# Side-chain replacements in a minibinder against a Solirubrobacter receiver domain

The target was a response regulator receiver domain-containing protein from Solirubrobacter.

Target sequence: MPELPSALVVDDDPVSLMLLSAWATGAGLKPATATDGLQAHRILLSGLKPAVIVTDIEMPKLDGHALIKRVRENVALSTIPVIVVSSQPPEDEHEADHWFGKGDSARVTSVLRAVAAAAG

Starting minibinder: SLSDSEQISRLVRLALRSYAEARRAGVSKAEFVALSREVVRQMVASSKSKKAMQSERNLRRFADALDEALQ

Co-folded model of the target and the binder:
């Protein structure tokens, strides 16, 4: 069987990180987890090519805005879909493909399933 | 600082908070225990001051305790 496409899930809160990992798993993606933007960026530089990045905004070391900027500035990573899942409302100027609240499970899982189907 | 058993119990209680939503997403109990173990591993790797959960033995103890709590 082919390996499942990966989702890089990023959140410094363990309850949220377990939730995002569960949503990715349920959508048919294999979660790779990071607890802050710096760890997430390090994982991407190590060669992981996820089908999607799901990230919080407020995180230590490197926040979600800074993570997205680094993803968009790197030609090898720049087209990876980025979903923000955050308690903060969307800012007028953001570089994410989608921005959802932590309570938006149906919308988040719908996008994740579409990503998984496109990668398959 | 918390003992190993107290840290394990605390992490199990945190994981229980996400389980109902994981089930609604179609994640089995076994899958949820496995993903929770990996989340705990990443949390400990990023926090050098919380070393009790760095060992594979204690991660296994966490996973076993979570599995039992979910029965």
């Amino acid at each position: 069987m082919p390996e499942l496409p990966s989702a890089l899930v990023v959140d410094d809160d363990p309850v949220s990180l377990m939730l995002l990992s569960a949503w990715a798993t349920g959508a048919g993606l294999k979660p790779a987890t990071a607890t802050d933007g710096l760890q997430a960026h390090r994982i991407l530089l190590s060669g992981l090519k996820p089908a999607v990045i799901v990230t919080d905004i407020e995180m230590p070391k490197l926040d979600g805005h800074a993570l997205i900027k680094r993803v968009r500035e790197n030609v090898a990573l720049s087209t990876i879909p980025v979903i923000v899942v955050s308690s903060q409302p969307p800012e007028d100027e953001h570089e994410a493909d989608h921005w959802f609240g932590k309570g938006d499970s149906a919308r988040v899982t719908s996008v994740l399933r579409a990503v998984a189907a496109a990668a398959g | 600082s918390l003992s190993d058993s107290e840290q394990i119990s605390r992490l199990v209680r945190l994981a229980l908070r996400s389980y109902a939503e994981a089930r609604r997403a179609g994640v089995s109990k076994a899958e949820f225990v496995a993903l929770s173990r990996e989340v705990v591993r990443q949390m400990v790797a990023s926090s050098k001051s919380k070393k009790a959960m760095q060992s594979e033995r204690n991660l296994r103890r966490f996973a076993d305790a979570l599995d039992e709590a979910l029965q």

All structures and effects on binding were computed rather than measured, and may be mistaken.

1. The first variant combined L35N, E38N and S46V in the binder's second helix. L35 had rested against target M18, S21 and A22, E38 had grazed target T33, and S46 had hydrogen-bonded to target T35. Predicted binding was greatly reduced, and the starting design remained the parent. N35 kept target S21 and bonded to T25 but left M18 and A22, suggesting that a polar amide was a poor cover for this hydrophobic patch.

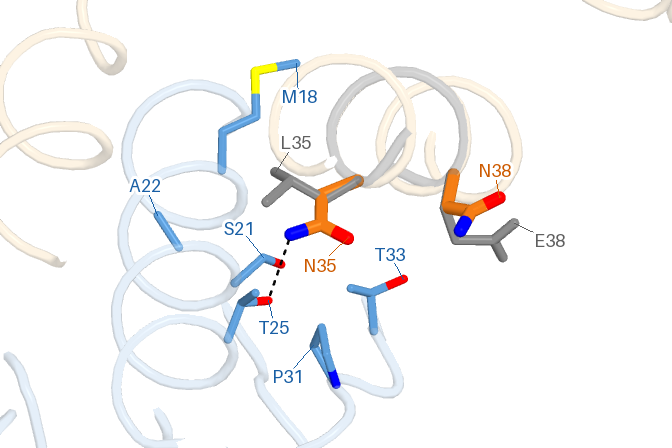
L35N and E38N near target M18, S21, A22, T25 and T33, with old side chains in gray, new ones in orange and target residues in blue. These views use one predicted model apiece and draw its polar contacts as dashes; the text goes by what most predictions agree on, which may be fewer bonds.

2. S18K, in the first helix, was combined with E31M and L35I in the second. S18 had hydrogen-bonded to the backbone of target V15, E31 had lain against target T25, and L35 against target M18, S21 and A22. Computed binding went down sharply, and the parent was kept. M31 and I35 preserved the old contacts, whereas K18 lost the hydrogen bond and met target V15 and L19. A charge beside these nonpolar residues was the likeliest cost.

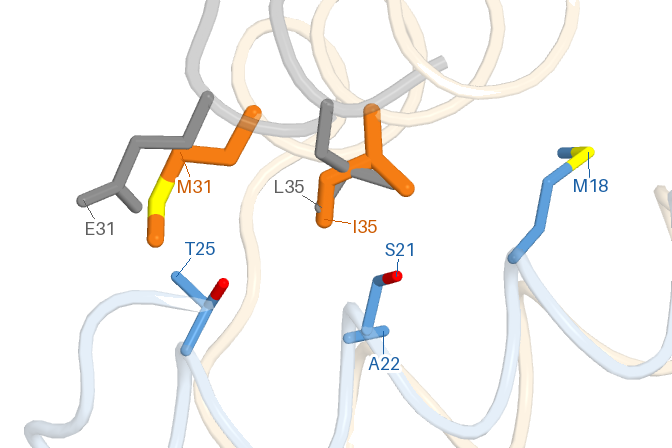
L35I and E31M beside target M18, S21, A22 and T25.

3. S36F and Q42L altered the second helix, where S36 had contacted target M18, and Q42 had touched target T33 and hydrogen-bonded to Q39. By the model, this variant was far less likely to bind, and it was dropped. It could not be placed reliably on the target, so crowding of target M18 by the phenyl ring remained a conjecture.

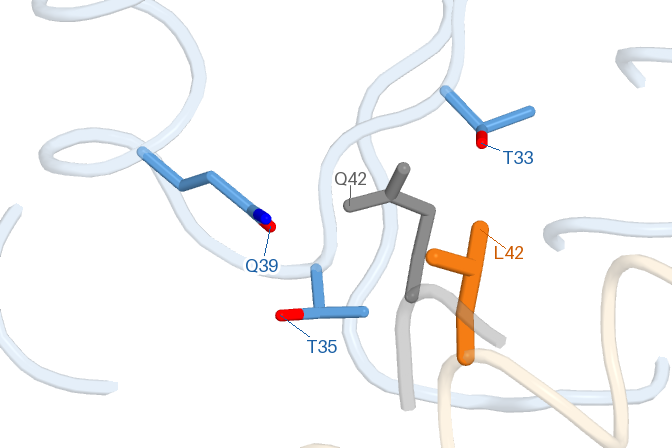
Q42L with target T33, T35 and Q39.

4. The next replacements were S18V, L35I and Q42A. The serine had bonded to the backbone of target V15, the leucine had covered target M18, S21 and A22, and the glutamine had reached target T33 and Q39. Predicted binding improved, and the variant became the parent. V18 nestled among target V15, M18 and L19, while I35 lay against target S21 and T25. A42 kept target T33 and bonded to Q39 through its own backbone. Valine's hydrophobic fit plausibly outweighed the lost serine bond, although its effect was not isolated.

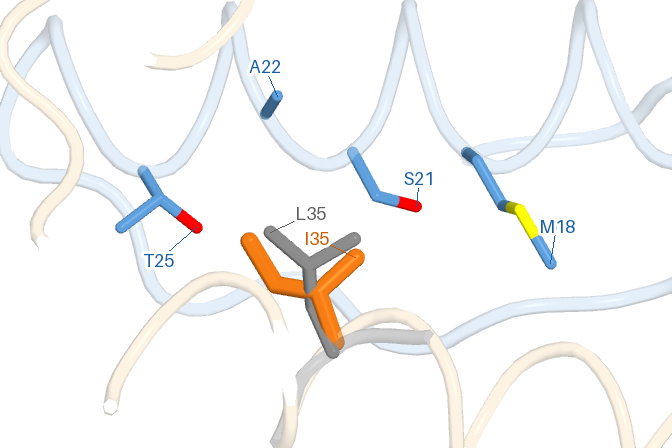
L35I beside target M18, S21, A22 and T25.

5. E21L in the first helix accompanied E38K and S46Q in the second. In the parent, E21 lay against target L19, the backbone of E38 bonded to target T33, and S46 bonded to target T35. The combination was predicted to weaken binding greatly and was discarded. The binder shifted, bringing L21 to target T35 and Q46 to target S105, with K38 lacking a stable partner. Removing two negative charges and adding a positive one may have disfavored the original arrangement.

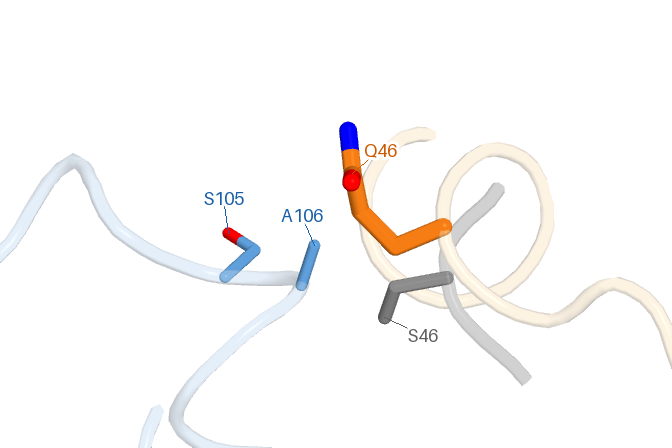
S46Q near target S105 and A106, with the parent superposed on the variant.

6. K29R in the second helix and K50F in the following loop replaced two lysines that had made no lasting contact with the target. Computed binding went up, and both were carried forward. Neither new side chain engaged the target consistently, although binder E31 regained its contact with target T25. The contacts did not clearly explain the gain.

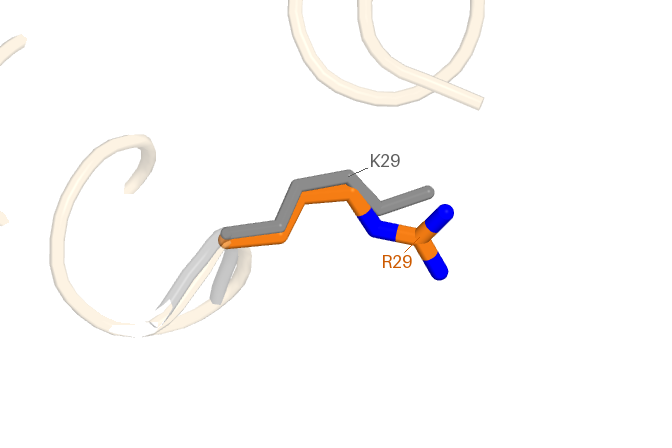
K29R, with no target residue near enough to be shown.

7. V18A shortened the valine lying among target V15, M18 and L19, while E38L replaced a glutamate that only brushed target T33. The model made this variant much less likely to bind, so the parent stood. L38 settled against target T33, but A18 scarcely reached the valine's partners, and binder A42 lost its backbone bond to target Q39. Alanine was probably too small to fill the hydrophobic site.

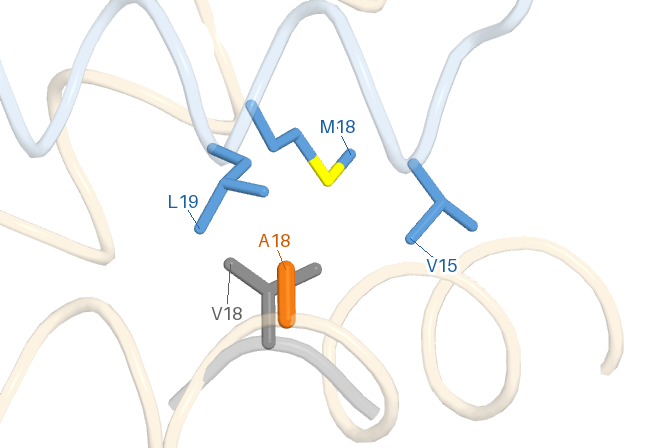
V18A with target V15, M18 and L19.

8. A25V, at the end of the first helix, joined S36A, R37L and S46V in the second. A25 had skimmed target A22, W23 and G26, S36 had contacted target M18, R37 had lacked a stable partner, and S46 had hydrogen-bonded to target T35 and K61. Together they were predicted to strengthen binding, giving a new parent. V25 packed against target W23, A36 kept target M18, and V46 rested on target T35, while L37 stayed free. Binder E21 regained target W23, and both E21 and R24 bonded to target S105, although binder A42 loosened its hold on target T33 and Q39. Better enclosure of the tryptophan was a plausible cause, but no single replacement could be credited.

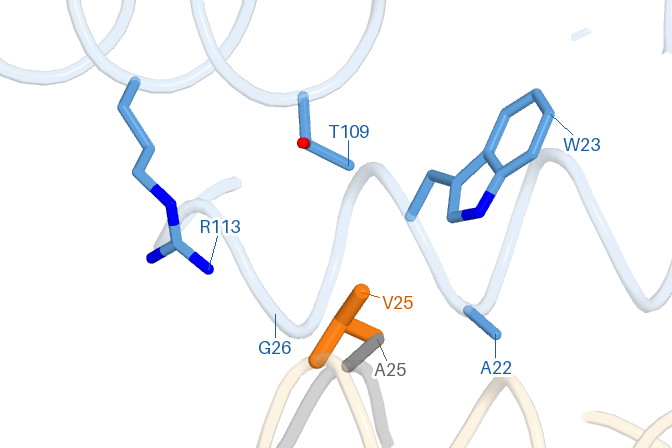
A25V among target A22, W23, G26, T109 and R113.

9. E21H was paired with V27I in the loop between the first two helices. E21 had lain against target L19 and W23, hydrogen-bonding to W23 and S105, and V27 had covered target A22 and T25. Predicted binding was reduced, and neither replacement was retained. I27 kept the valine's contacts, but H21 only grazed target L19, and binder R24 lost its bond to target S105. Loss of the polar network around the carboxylate seemed the likelier cause.

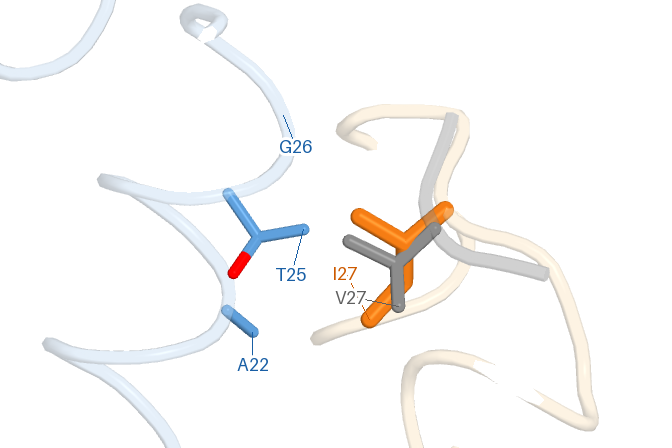
V27I beside target A22, T25 and G26.

10. R17M in the first helix came with A36T and V39K in the second. R17 had brushed target V15, A36 had contacted target M18, and V39 had sat against target P14, L17 and M18. Computed binding fell steeply, leaving the parent in place. No dependable arrangement of the complex emerged, but lysine at binder position 39 would presumably have brought a long, charged side chain into a nonpolar cluster.

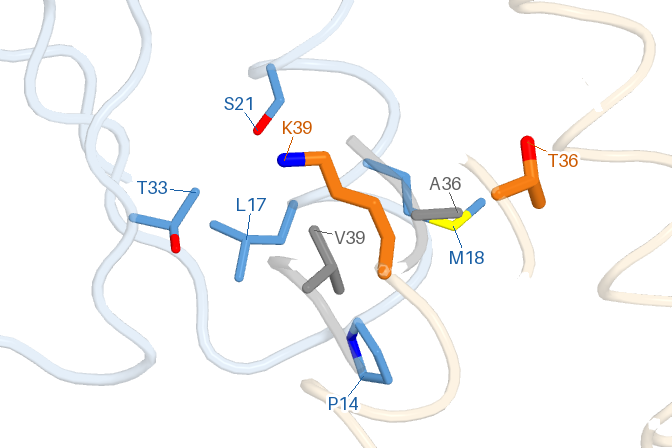
V39K and A36T near target P14, L17, M18, S21 and T33.

11. This variant carried R24I, A42V and F50I. R24, in the first helix, had bonded to target S105, A42 had lightly touched target T33 and T35, and F50 had by now come to rest on target P14. Predicted binding was essentially unchanged, and the parent was kept. V42 packed against target T35, neither isoleucine held a contact, and binder E21 no longer packed against target W23. The lost interactions were perhaps minor, or offset by the new one.

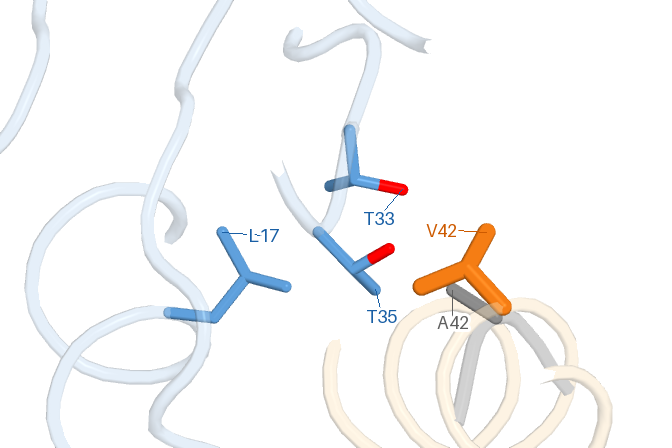
A42V with target L17, T33 and T35.

12. V18L, V25T, F32A and I35V spanned both interface helices. V18 had contacted target M18 and L19, and V25 target W23; F32 had grazed target M18, and I35 had covered target M18, S21, A22 and T25. The variant was far less likely to bind, by the model, and was set aside. Its placement was too uncertain to assign contacts. Reshaping several hydrophobic side chains may have spoiled the fit, and removing the phenyl ring may have loosened the binder's own core.

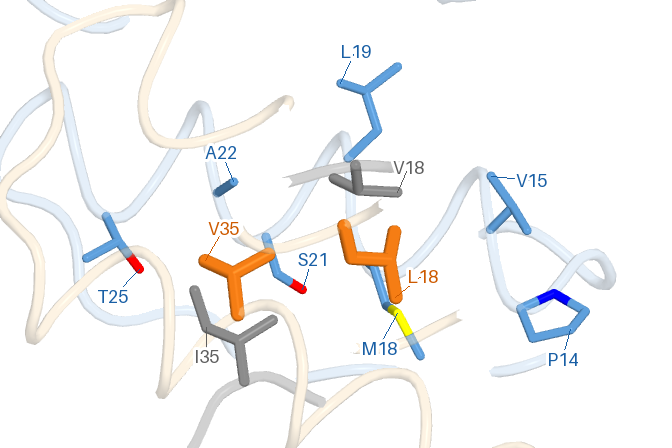
I35V and V18L, overlaid on the parent's pose, near target V15, M18, L19, S21, A22 and T25.

13. R17L, V27A and E38A replaced two charged residues that had skimmed target V15 and T33, respectively, and the loop valine on target A22 and T25. Computed binding stayed about level, and the variant was not adopted. Binder L17 and A38 remained marginal, A27 kept only target T25, and binder E21 ceased to pack against target W23. The three replaced side chains therefore appeared dispensable, at least in this combination.

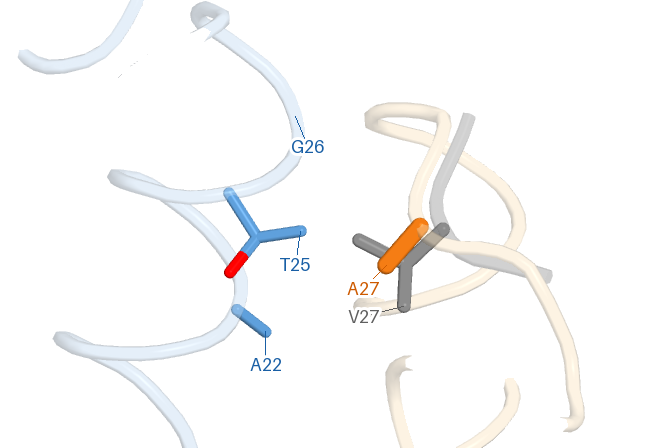
V27A beside target A22, T25 and G26.

14. A15R and E21V both lay in the first helix. A15 had touched target M18, while E21 had contacted target L19 and bonded to W23 and S105. The pair was predicted to weaken binding severely and was not kept. In a shifted complex, R15 still met target M18 and V21 target L19, but the glutamate's hydrogen bonds were gone, as were binder L14's contact with target V15, V18's with target L19 and R24's with target S105. Either arginine's bulk or the missing carboxylate could have displaced the helix.

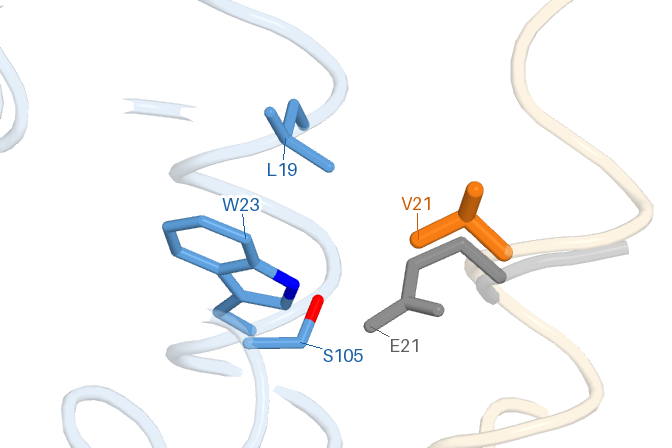
E21V with target L19, W23 and S105.

15. V18Y, R24Q and V27H were introduced together. V18 had rested on target M18 and L19, R24 had bonded to target S105, and V27 had covered target A22 and T25. A large reduction in predicted binding followed, and the parent was retained. The model found no reliable placement. Tyrosine may have been too large for the valine's site, consistent with the earlier leucine variant, although the other replacements could also have contributed.

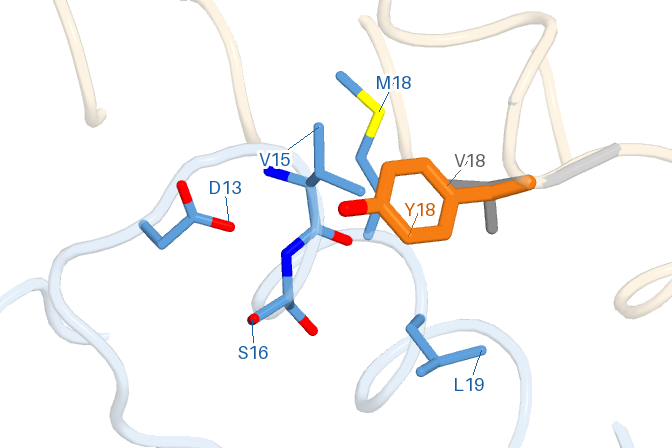
V18Y, overlaid on the parent's pose, near target D13, V15, S16, M18 and L19.

16. R17E reversed a charge that had lightly touched target V15, and E21D shortened the acid that had engaged target L19, W23 and S105. By the model, the variant was about as likely to bind as the parent, which was kept. E17 remained peripheral, D21 contacted only target L19, and binder R24 lost its bond to target S105. Since the histidine, leucine and valine variants at binder position 21 had all fared worse, negative charge there may have mattered more than particular hydrogen bonds, though compensation by E17 was not excluded.

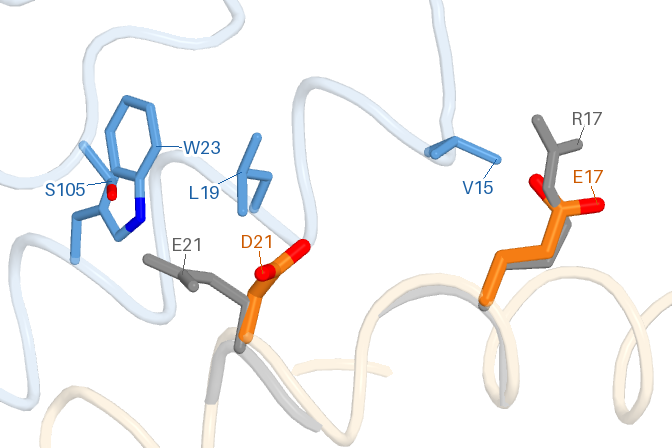
E21D and R17E near target V15, L19, W23 and S105.

The best design overall was variant 8, which carried S18V, A25V, K29R, L35I, S36A, R37L, Q42A, S46V and K50F. Its predicted binding was greatly improved over the start, and its interface was modelled with confidence.

Final minibinder: SLSDSEQISRLVRLALRVYAEARRVGVSRAEFVAIALEVVRAMVAVSKSFKAMQSERNLRRFADALDEALQ

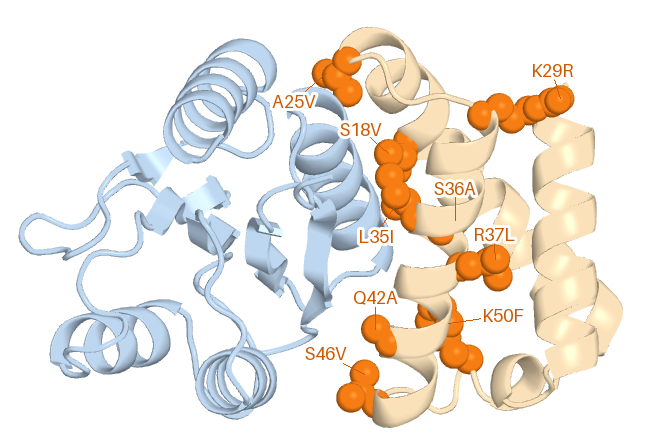
The final complex, with the target in pale blue, the binder in pale orange and side chains that differ from the start as orange spheres.

The predictions favored compact hydrophobic side chains over the target surface running from P14 to T25, centered on M18. On the binder, this meant valine at 18 against target M18 and L19, isoleucine at 35 across target M18, S21, A22 and T25, and valine at 39 against target P14, L17 and M18. Small residues at binder positions 15 and 36 flanked the methionine. Near target W23 and S105, the favored pairing was valine at binder position 25 and an acid, glutamate or aspartate, at 21. Binder positions 17, 24, 27, 38, 42 and 50 each tolerated at least one further replacement.

Because replacements always came in groups, these preferences remained inferences. Within that limit, the predictions favored a binder that avoided charged, very small or larger side chains at 18, loss of the acid at 21, a polar residue at 35, a charge at 39, and added bulk at 15 or 36.